# Reshaping a helical minibinder against a YdhG-like domain

The starting design was a 68-residue minibinder that laid its second helix across the strands and neighboring loops of its target, a YdhG-like domain-containing protein from Rhodobacterales. All structures and binding effects described here were computed rather than measured.

Target sequence: MAKAPPTIPEYIAVRPKPVRELLEALQSLLEDTLPGAASDMKWGAPVWFNAAGEPVIYLYGGKAHAHLGFVHGAELDDPDELLKGANKTGRHVKLLPGQSLPTPALVALIRQAAS

Starting binder: SKYERVLASLEKKLPPAGSDYAMAYYLLLLYMEDQGISKKEQEKKIEKFFKKMIKEIKEKFGVTYKLN

Structure prediction before any mutation:
């Protein structure tokens, strides 16, 4: 749709079904972990903001995988070594459809990123 | 590259805006690689992205960049 940017539900809806379900699970985890946190489309991706209004977390949906991204991921304590480098400061966790999510570790990263 | 040079300058000169555009650029590159978009089409999309960015930066901040 060239006229209007997608909403978060629209972004997720156009993914292949395995990735769509994965993104829905990640969105639910973010909403459960950060109740009331602001979210909106930014950079062409779903983004969550901290209380100060700064973008801190994003989702990316590929053909066969997703990223749970952390804008300032280099600053996070990552004892389970889940983070991969994206650029100088950003990091992400790469997740695959059908994967059992390492939920406690993801929650810990999400809480640090949003605090 | 000329694109990376512009972004590096922007991140140094206008850090909040530069960081935003660097993130947007990173996600664009990730998308294009994942979708298997041809190199020729990728170059067109990158040029469009940077032309739009340069226009926005001039309008909002009065700073002029060129792609040389």
């Amino acid at each position: 749709m060239a006229k209007a940017p997608p909403t978060i539900p629209e972004y997720i809806a156009v993914r292949p079904k395995p990735v769509r379900e994965l993104l829905e699970a990640l969105q639910s985890l973010l909403e459960d972990t950060l109740p009331g946190a602001a979210s909106d489309m930014k950079w062409g991706a779903p983004v969550w903001f901290n209380a100060a209004g700064e973008p801190v977390i994003y989702l990316y949906g590929g053909k066969a995988h997703a990223h749970l991204g952390f804008v300032h991921g280099a600053e996070l304590d990552d004892p389970d070594e889940l983070l991969k480098g994206a650029n100088k400061t950003g990091r992400h966790v790469k997740l695959l459809p059908g994967q059992s999510l390492p939920t406690p570790a993801l929650v810990a990263l999400i809480r640090q990123a949003a605090s | 590259s000329k694109y990376e040079r512009v972004l590096a300058s922007l991140e140094k000169k206008l850090p909040p805006a530069g960081s935003d555009y660097a993130m947007a650029y990173y996600l664009l590159l990730l998308y294009m690689e994942d979708q298997g978009i041809s190199k020729k089409e990728q170059e067109k999309k990158i040029e469009k992205f940077f032309k739009k960015m340069i226009k926005e930066i001039k309008e909002k901040f009065g700073v002029t960049y060129k792609l040389n």

Near one end of that helix, binder Asp20 formed a salt bridge with target Lys42 and a backbone hydrogen bond to target Trp43. Binder Met23, Ala24 and Leu27 gathered around the same tryptophan, with Met23 and Leu27 also reaching target Tyr58. Binder Tyr26 rested against target Ala86, and binder Leu30 against target Tyr60 and His67. Farther along, binder Asp34 lay against target Gly62 and Lys63, hydrogen bonding to Tyr60 and the Lys63 backbone.

Each step made one substitution in the binder, starting from the baseline, meaning the best design up to that point.

## Step 1: Valine in place of Met23

Binder Met23 lay against target Trp43 and Tyr58. The modeled complex suggested that valine tightened binding relative to the starting design, and it became part of the baseline.

Val23 kept both aromatic partners and added target Val71. Binder Glu11 and Ser19 gained hydrogen bonds to target Thr89, although the Asp20 salt bridge was lost. A compact hydrophobic side chain may have let the helix settle more closely than flexible methionine did.

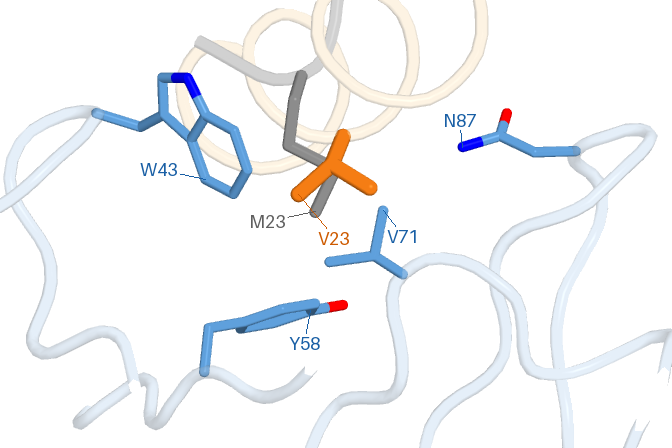
Valine (orange) in place of binder Met23 (gray), with target Trp43, Tyr58, Val71 and Asn87 in blue. Dashes in these pictures mark polar contacts in a single prediction; the discussion ignores those that don't recur across predictions.

## Step 2: Asparagine in place of Glu11

Glu11, on the binder's first helix, hydrogen bonded to target Thr89 and to the backbone of Lys88 and Thr89. Built into the baseline, asparagine was predicted to loosen binding greatly, and it was dropped.

The variant could not be placed reliably on the target, so its contacts were unknown. Asparagine is shorter than glutamate and may have been unable to reach the loop effectively.

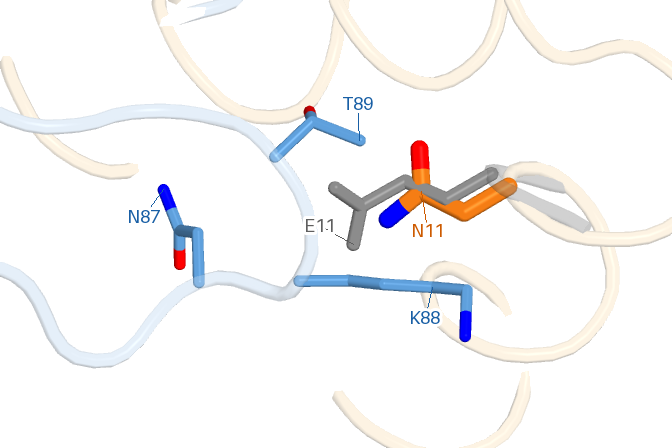
Asparagine in place of binder Glu11, laid onto the earlier design's pose beside target Asn87, Lys88 and Thr89.

## Step 3: Glutamine in place of Pro16

Binder Pro16, early in the second helix, only grazed target His72. The glutamine variant was expected to bind worse, so proline stayed.

Gln16 made only glancing contact with target Glu54 and His72, while binder Glu11 lost its hydrogen bonds to target Thr89. The flexible side chain apparently offered too little to offset that loss.

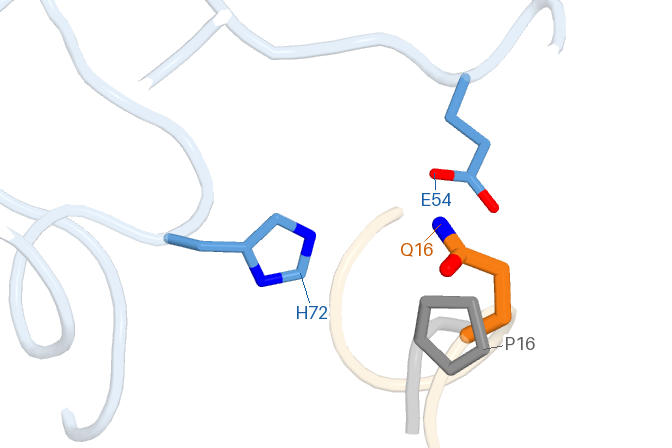
Glutamine in place of binder Pro16, with target Glu54 and His72.

## Step 4: Glycine in place of Ala22

Binder Ala22 made a backbone hydrogen bond to target Asn87. With glycine there, predicted binding deteriorated relative to the baseline, which kept its alanine.

That bond survived, but binder Glu11 lost its bonds to target Thr89, and binder Tyr26 came away from target His67. Glycine favors helices much less than alanine does, so a less stable helix could account for these distant losses.

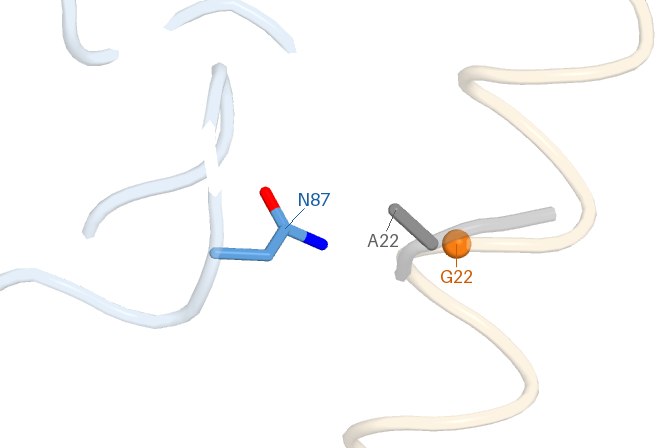
Glycine in place of binder Ala22, with target Asn87.

## Step 5: Arginine in place of Leu30

Binder Leu30 touched target Tyr60 and His67 and made a backbone hydrogen bond to Tyr60. The model suggested that arginine loosened binding, and the baseline stood.

Arg30 retained only the packing against Tyr60, while binder Tyr26 picked up a hydrogen bond to target His67. A long, charged side chain was probably awkward to fit against this aromatic patch.

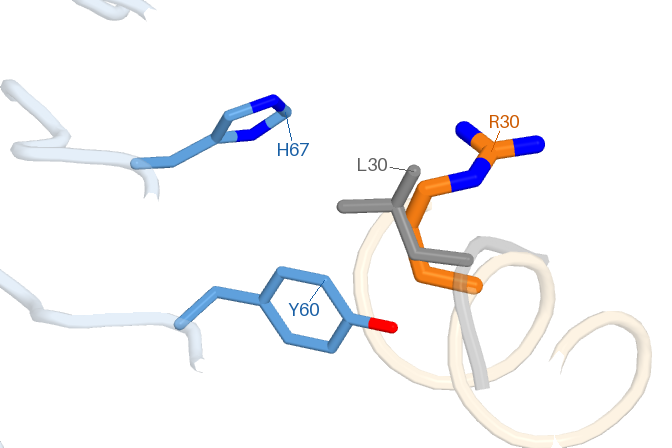
Arginine in place of binder Leu30, with target Tyr60 and His67.

## Step 6: Alanine in place of Leu30

Binder Leu30 still sat against target Tyr60 and His67. Introduced into the baseline, alanine greatly tightened computed binding, and it was carried forward with Val23.

Ala30 touched just Tyr60, and the binder shifted on the target. Binder Glu4 met target Asn87, binder Ser19 met target Pro55, and the Asp20 salt bridge to target Lys42 returned. In exchange, Val23 left target Val71, Ser19 lost its bond to target Thr89, and Glu11 lost its bond to that residue's backbone. Taken with the arginine result, this suggested that bulk at position 30 had kept the helix from a better seat.

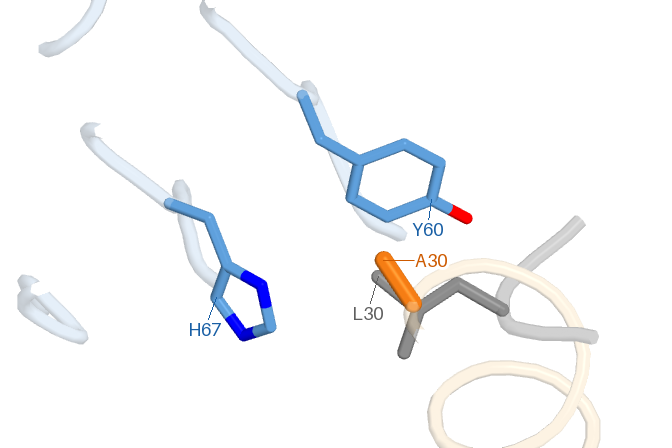
Alanine in place of binder Leu30, with target Tyr60 and His67.

## Step 7: Glutamate in place of Tyr25

Binder Tyr25 made only light contact with target Asn87. The glutamate variant was predicted to bind far worse and was set aside.

Glu25 had no consistent target partner. Binder Glu11 lost its hydrogen bond to target Thr89, while Val23 regained target Val71. These small changes did not explain so large a drop, though the tyrosine ring may have supported the binder's own fold.

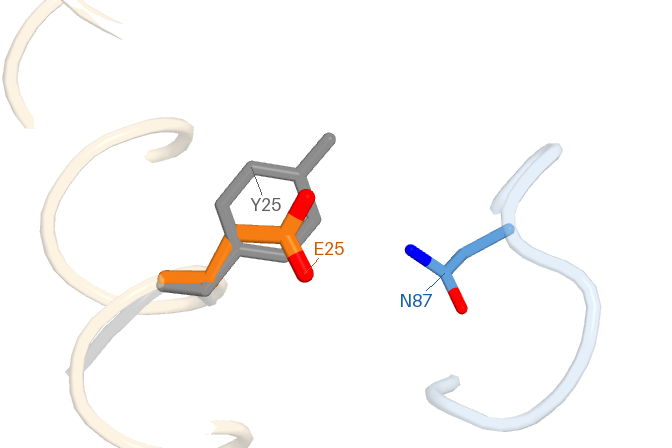
Glutamate in place of binder Tyr25, with target Asn87.

## Step 8: Tyrosine in place of Pro16

In the shifted pose, binder Pro16 brushed target Glu54 and Pro55. With tyrosine, modeled binding remained about the same, and the baseline was retained.

Tyr16 lay against target Ala52 and Glu54 and hydrogen bonded to the Ala52 backbone. However, binder Glu11 now sat near the like charge of target Glu54, and Val23 lost contact with target Pro55. The gains and costs plausibly canceled.

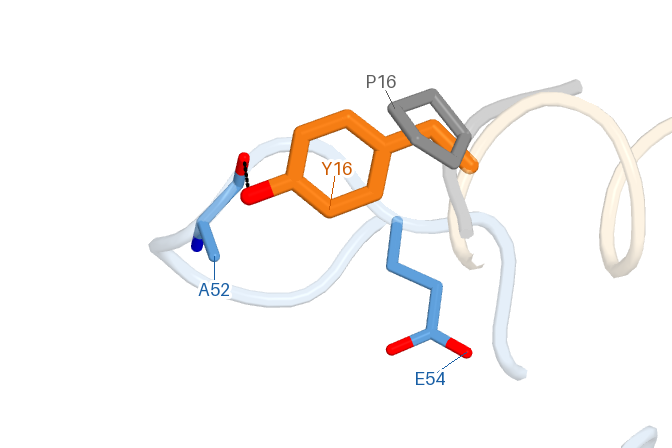
Tyrosine in place of binder Pro16, with target Ala52 and Glu54.

## Step 9: Valine in place of Ala8

Ala8, on the binder's first helix, just reached target Lys88. The modeled complex suggested that valine made no appreciable difference to binding, so alanine stayed.

Val8 made fuller contact with Lys88, and nothing else changed. A little extra surface against a flexible loop lysine was probably worth little.

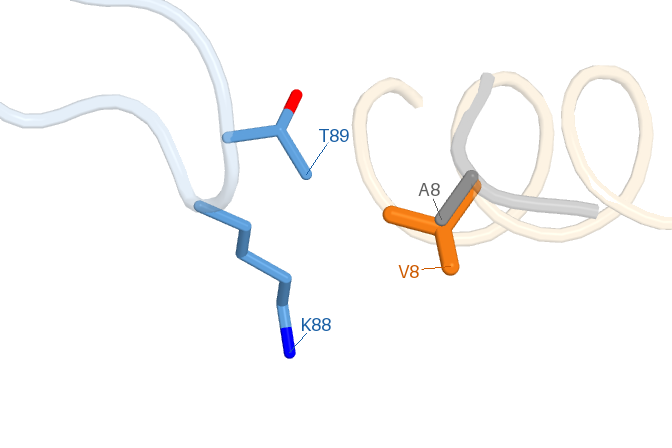
Valine in place of binder Ala8, with target Lys88 and Thr89.

## Step 10: Isoleucine in place of Glu11

Binder Glu11 now hydrogen bonded to target His72 and Thr89. Placed in the baseline, isoleucine was predicted to tighten binding, and it was kept alongside Val23 and Ala30.

Ile11 traded those bonds for packing against Thr89. Binder Val23 lost target Pro55, and binder Tyr26 lost both its contact with target Val71 and its bond to Thr89. Exposed hydrogen bonds compete with water, so a nonpolar contact with threonine may have been worth more. Removing a negative charge near target Glu54 could also have helped.

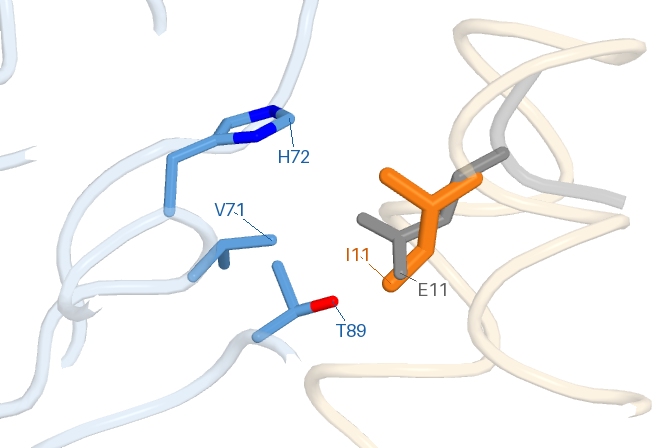
Isoleucine in place of binder Glu11, with target Val71, His72 and Thr89.

## Step 11: Leucine in place of Ala24

Binder Ala24 sat against target Trp43. The leucine variant was expected to bind much worse and was not kept.

Leu24 still touched Trp43. Binder Pro16 lost target Glu54, and binder Tyr26 regained its bond to target Thr89. The contacts alone did not account for the size of the effect, but leucine may have crowded a space suited to a methyl group.

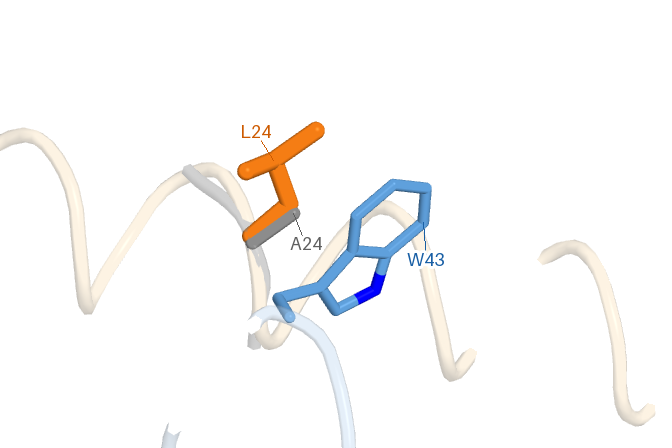
Leucine in place of binder Ala24, with target Trp43.

## Step 12: Asparagine in place of Ile11

Binder Ile11 rested on target Thr89. With asparagine, computed binding deteriorated sharply, so isoleucine remained.

Asn11 only skimmed target Ala86, Asn87 and Lys88. Binder Asp20 lost a hydrogen bond to target Trp43 and Pro16 left target Glu54, although Val23 and Tyr26 recovered contacts. Asparagine had now fared badly against both glutamate and isoleucine, perhaps because it had neither the reach of one nor the nonpolar surface of the other.

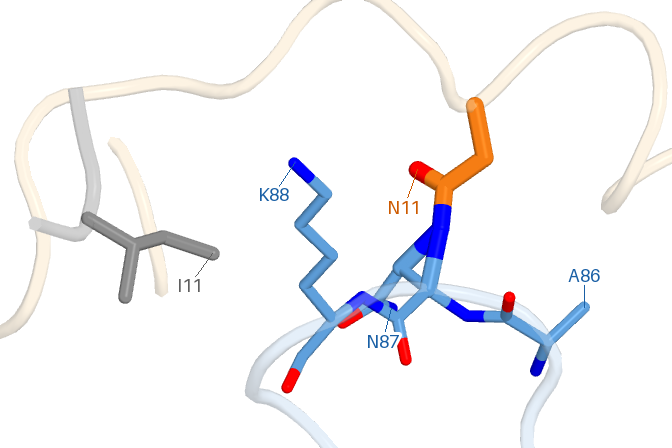
Asparagine in place of binder Ile11, with the old binder laid onto the new pose near target Ala86, Asn87 and Lys88.

## Step 13: Lysine in place of Arg5

Arg5, on the binder's first helix, had no lasting contact with the target. The model indicated that lysine loosened binding greatly, and arginine was retained.

Lys5 had no steady partner either, but binder Glu4 lost its contact with target Asn87 and its bond to the Lys88 backbone, and Ile11 left target Thr89. Binder Val23 and Tyr26 gained contacts that apparently did not compensate. Arginine may have helped position the first helix, a role that positive charge alone could not fill.

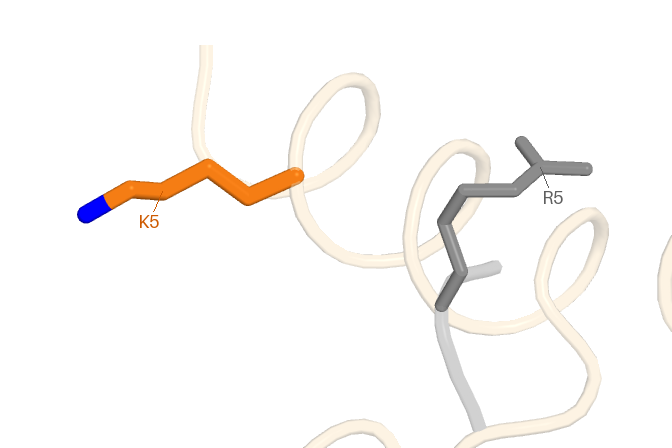
Lysine in place of binder Arg5, with the old binder laid onto the new pose and no target residue near enough to draw.

## Step 14: Leucine in place of Ser19

Binder Ser19 touched target Glu54 and Pro55 and hydrogen bonded to Glu54. The leucine variant was predicted to bind worse, so serine stayed.

Leu19 kept both neighbors and reached target His72, but gave up the hydrogen bond. Although binder Val23 and Tyr26 gained contacts, binder Ile11, Pro16 and Tyr21 lost theirs with target Thr89, Glu54 and Trp43, respectively. A small hydroxyl group seemed a better match for the target's glutamate.

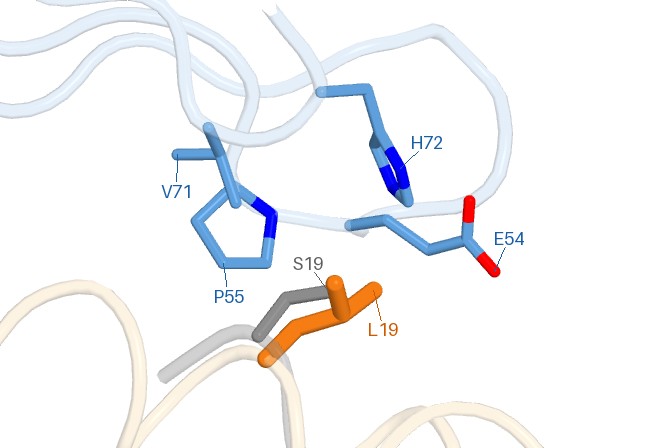
Leucine in place of binder Ser19, with target Glu54, Pro55, Val71 and His72.

## Step 15: Isoleucine in place of Tyr26

Binder Tyr26 lay against target Tyr58, Asn87 and Gly90 and hydrogen bonded to the Gly90 backbone. With isoleucine, predicted binding fell steeply, and the baseline was unchanged.

No dependable bound arrangement emerged. Isoleucine presumably lacked the length and polar tip needed to span the target's strand and loop.

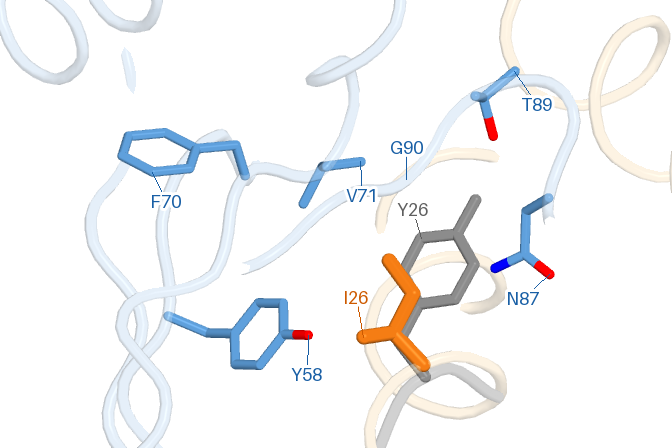
Isoleucine in place of binder Tyr26, with target Tyr58, Phe70, Val71, Asn87, Thr89 and Gly90.

## Step 16: Asparagine in place of Pro16

Binder Pro16 now rested against target Glu54. The modeled complex suggested that asparagine left binding essentially unchanged, and proline was kept.

Asn16 held that contact and hydrogen bonded to the backbone of target Ala52 and Glu54. At target Thr89, binder Tyr26 gained a bond while Ile11 lost its packing. As with tyrosine, gains at this edge appeared to be offset elsewhere.

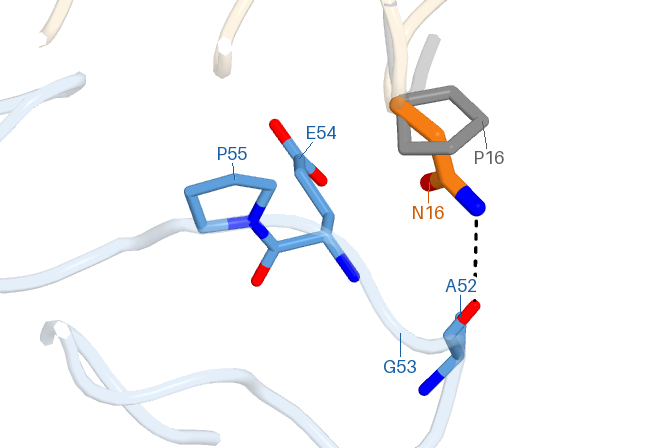
Asparagine in place of binder Pro16, with target Ala52, Gly53, Glu54 and Pro55.

## Step 17: Arginine in place of Tyr26

Binder Tyr26 still linked target Tyr58 with Asn87 and Gly90. Built into the baseline, arginine was predicted to loosen binding, and it was not adopted.

Arg26 lay along target Tyr58, Gly90 and Arg91, kept the Gly90 backbone bond, and added hydrogen bonds to target Tyr58, Asn87 and His92. Binder Glu4 also bonded to Asn87, while Pro16 lost target Glu54. Length and a polar tip may explain why arginine cost less than isoleucine, while its flexibility and the price of burying a charge could have left it behind tyrosine.

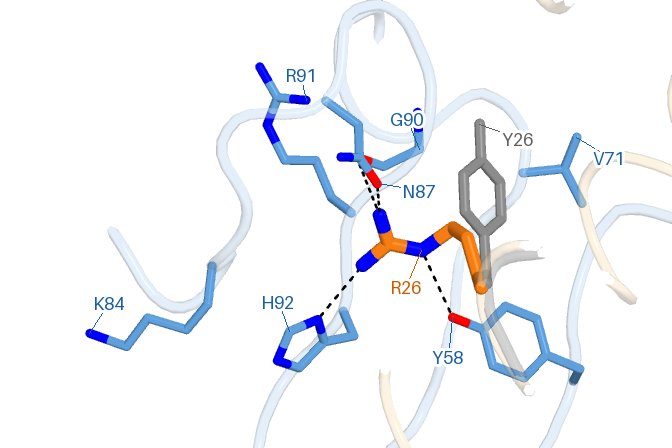
Arginine in place of binder Tyr26, with target residues including Tyr58, Asn87, Gly90, Arg91 and His92.

## The resulting design

The best design was the baseline from step 10, with isoleucine in place of Glu11, valine in place of Met23 and alanine in place of Leu30. It was predicted to bind far better than the starting design, and its interface was modeled with confidence.

Final binder: SKYERVLASLIKKLPPAGSDYAVAYYLLLAYMEDQGISKKEQEKKIEKFFKKMIKEIKEKFGVTYKLN

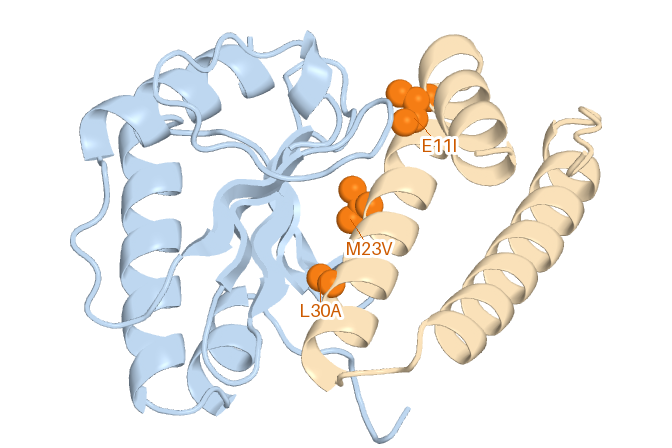
The whole final complex, with the target in pale blue, the binder in pale orange, and binder Ile11, Val23 and Ala30 as orange spheres.

## What this target wanted from a binder

The predictions favored a helix with compact nonpolar side chains facing target Trp43, Tyr58 and Tyr60. Binder Val23, Ala24 and Ala30 supplied them around Leu27, which was never varied. Two aspartates, also untested, flanked this core: binder Asp20 paired with target Lys42, and Asp34 hydrogen bonded to target Tyr60 and the Lys63 backbone.

Beside the core, the models preferred tyrosine at binder position 26 to bridge target Tyr58 and Gly90, serine at 19 to bond with target Glu54, and isoleucine at 11 against target Thr89. Binder Glu4 and Ala8 also met that loop, at target Lys88. Extra contacts from positions 8 and 16 brought no predicted gain.

The predictions argued against bulk at binder positions 19, 24 and 30, asparagine at 11, glutamine at 16 and glycine at 22. They also favored keeping binder Arg5 and Tyr25, whose replacements were very costly in the models even though neither residue had much contact with the target.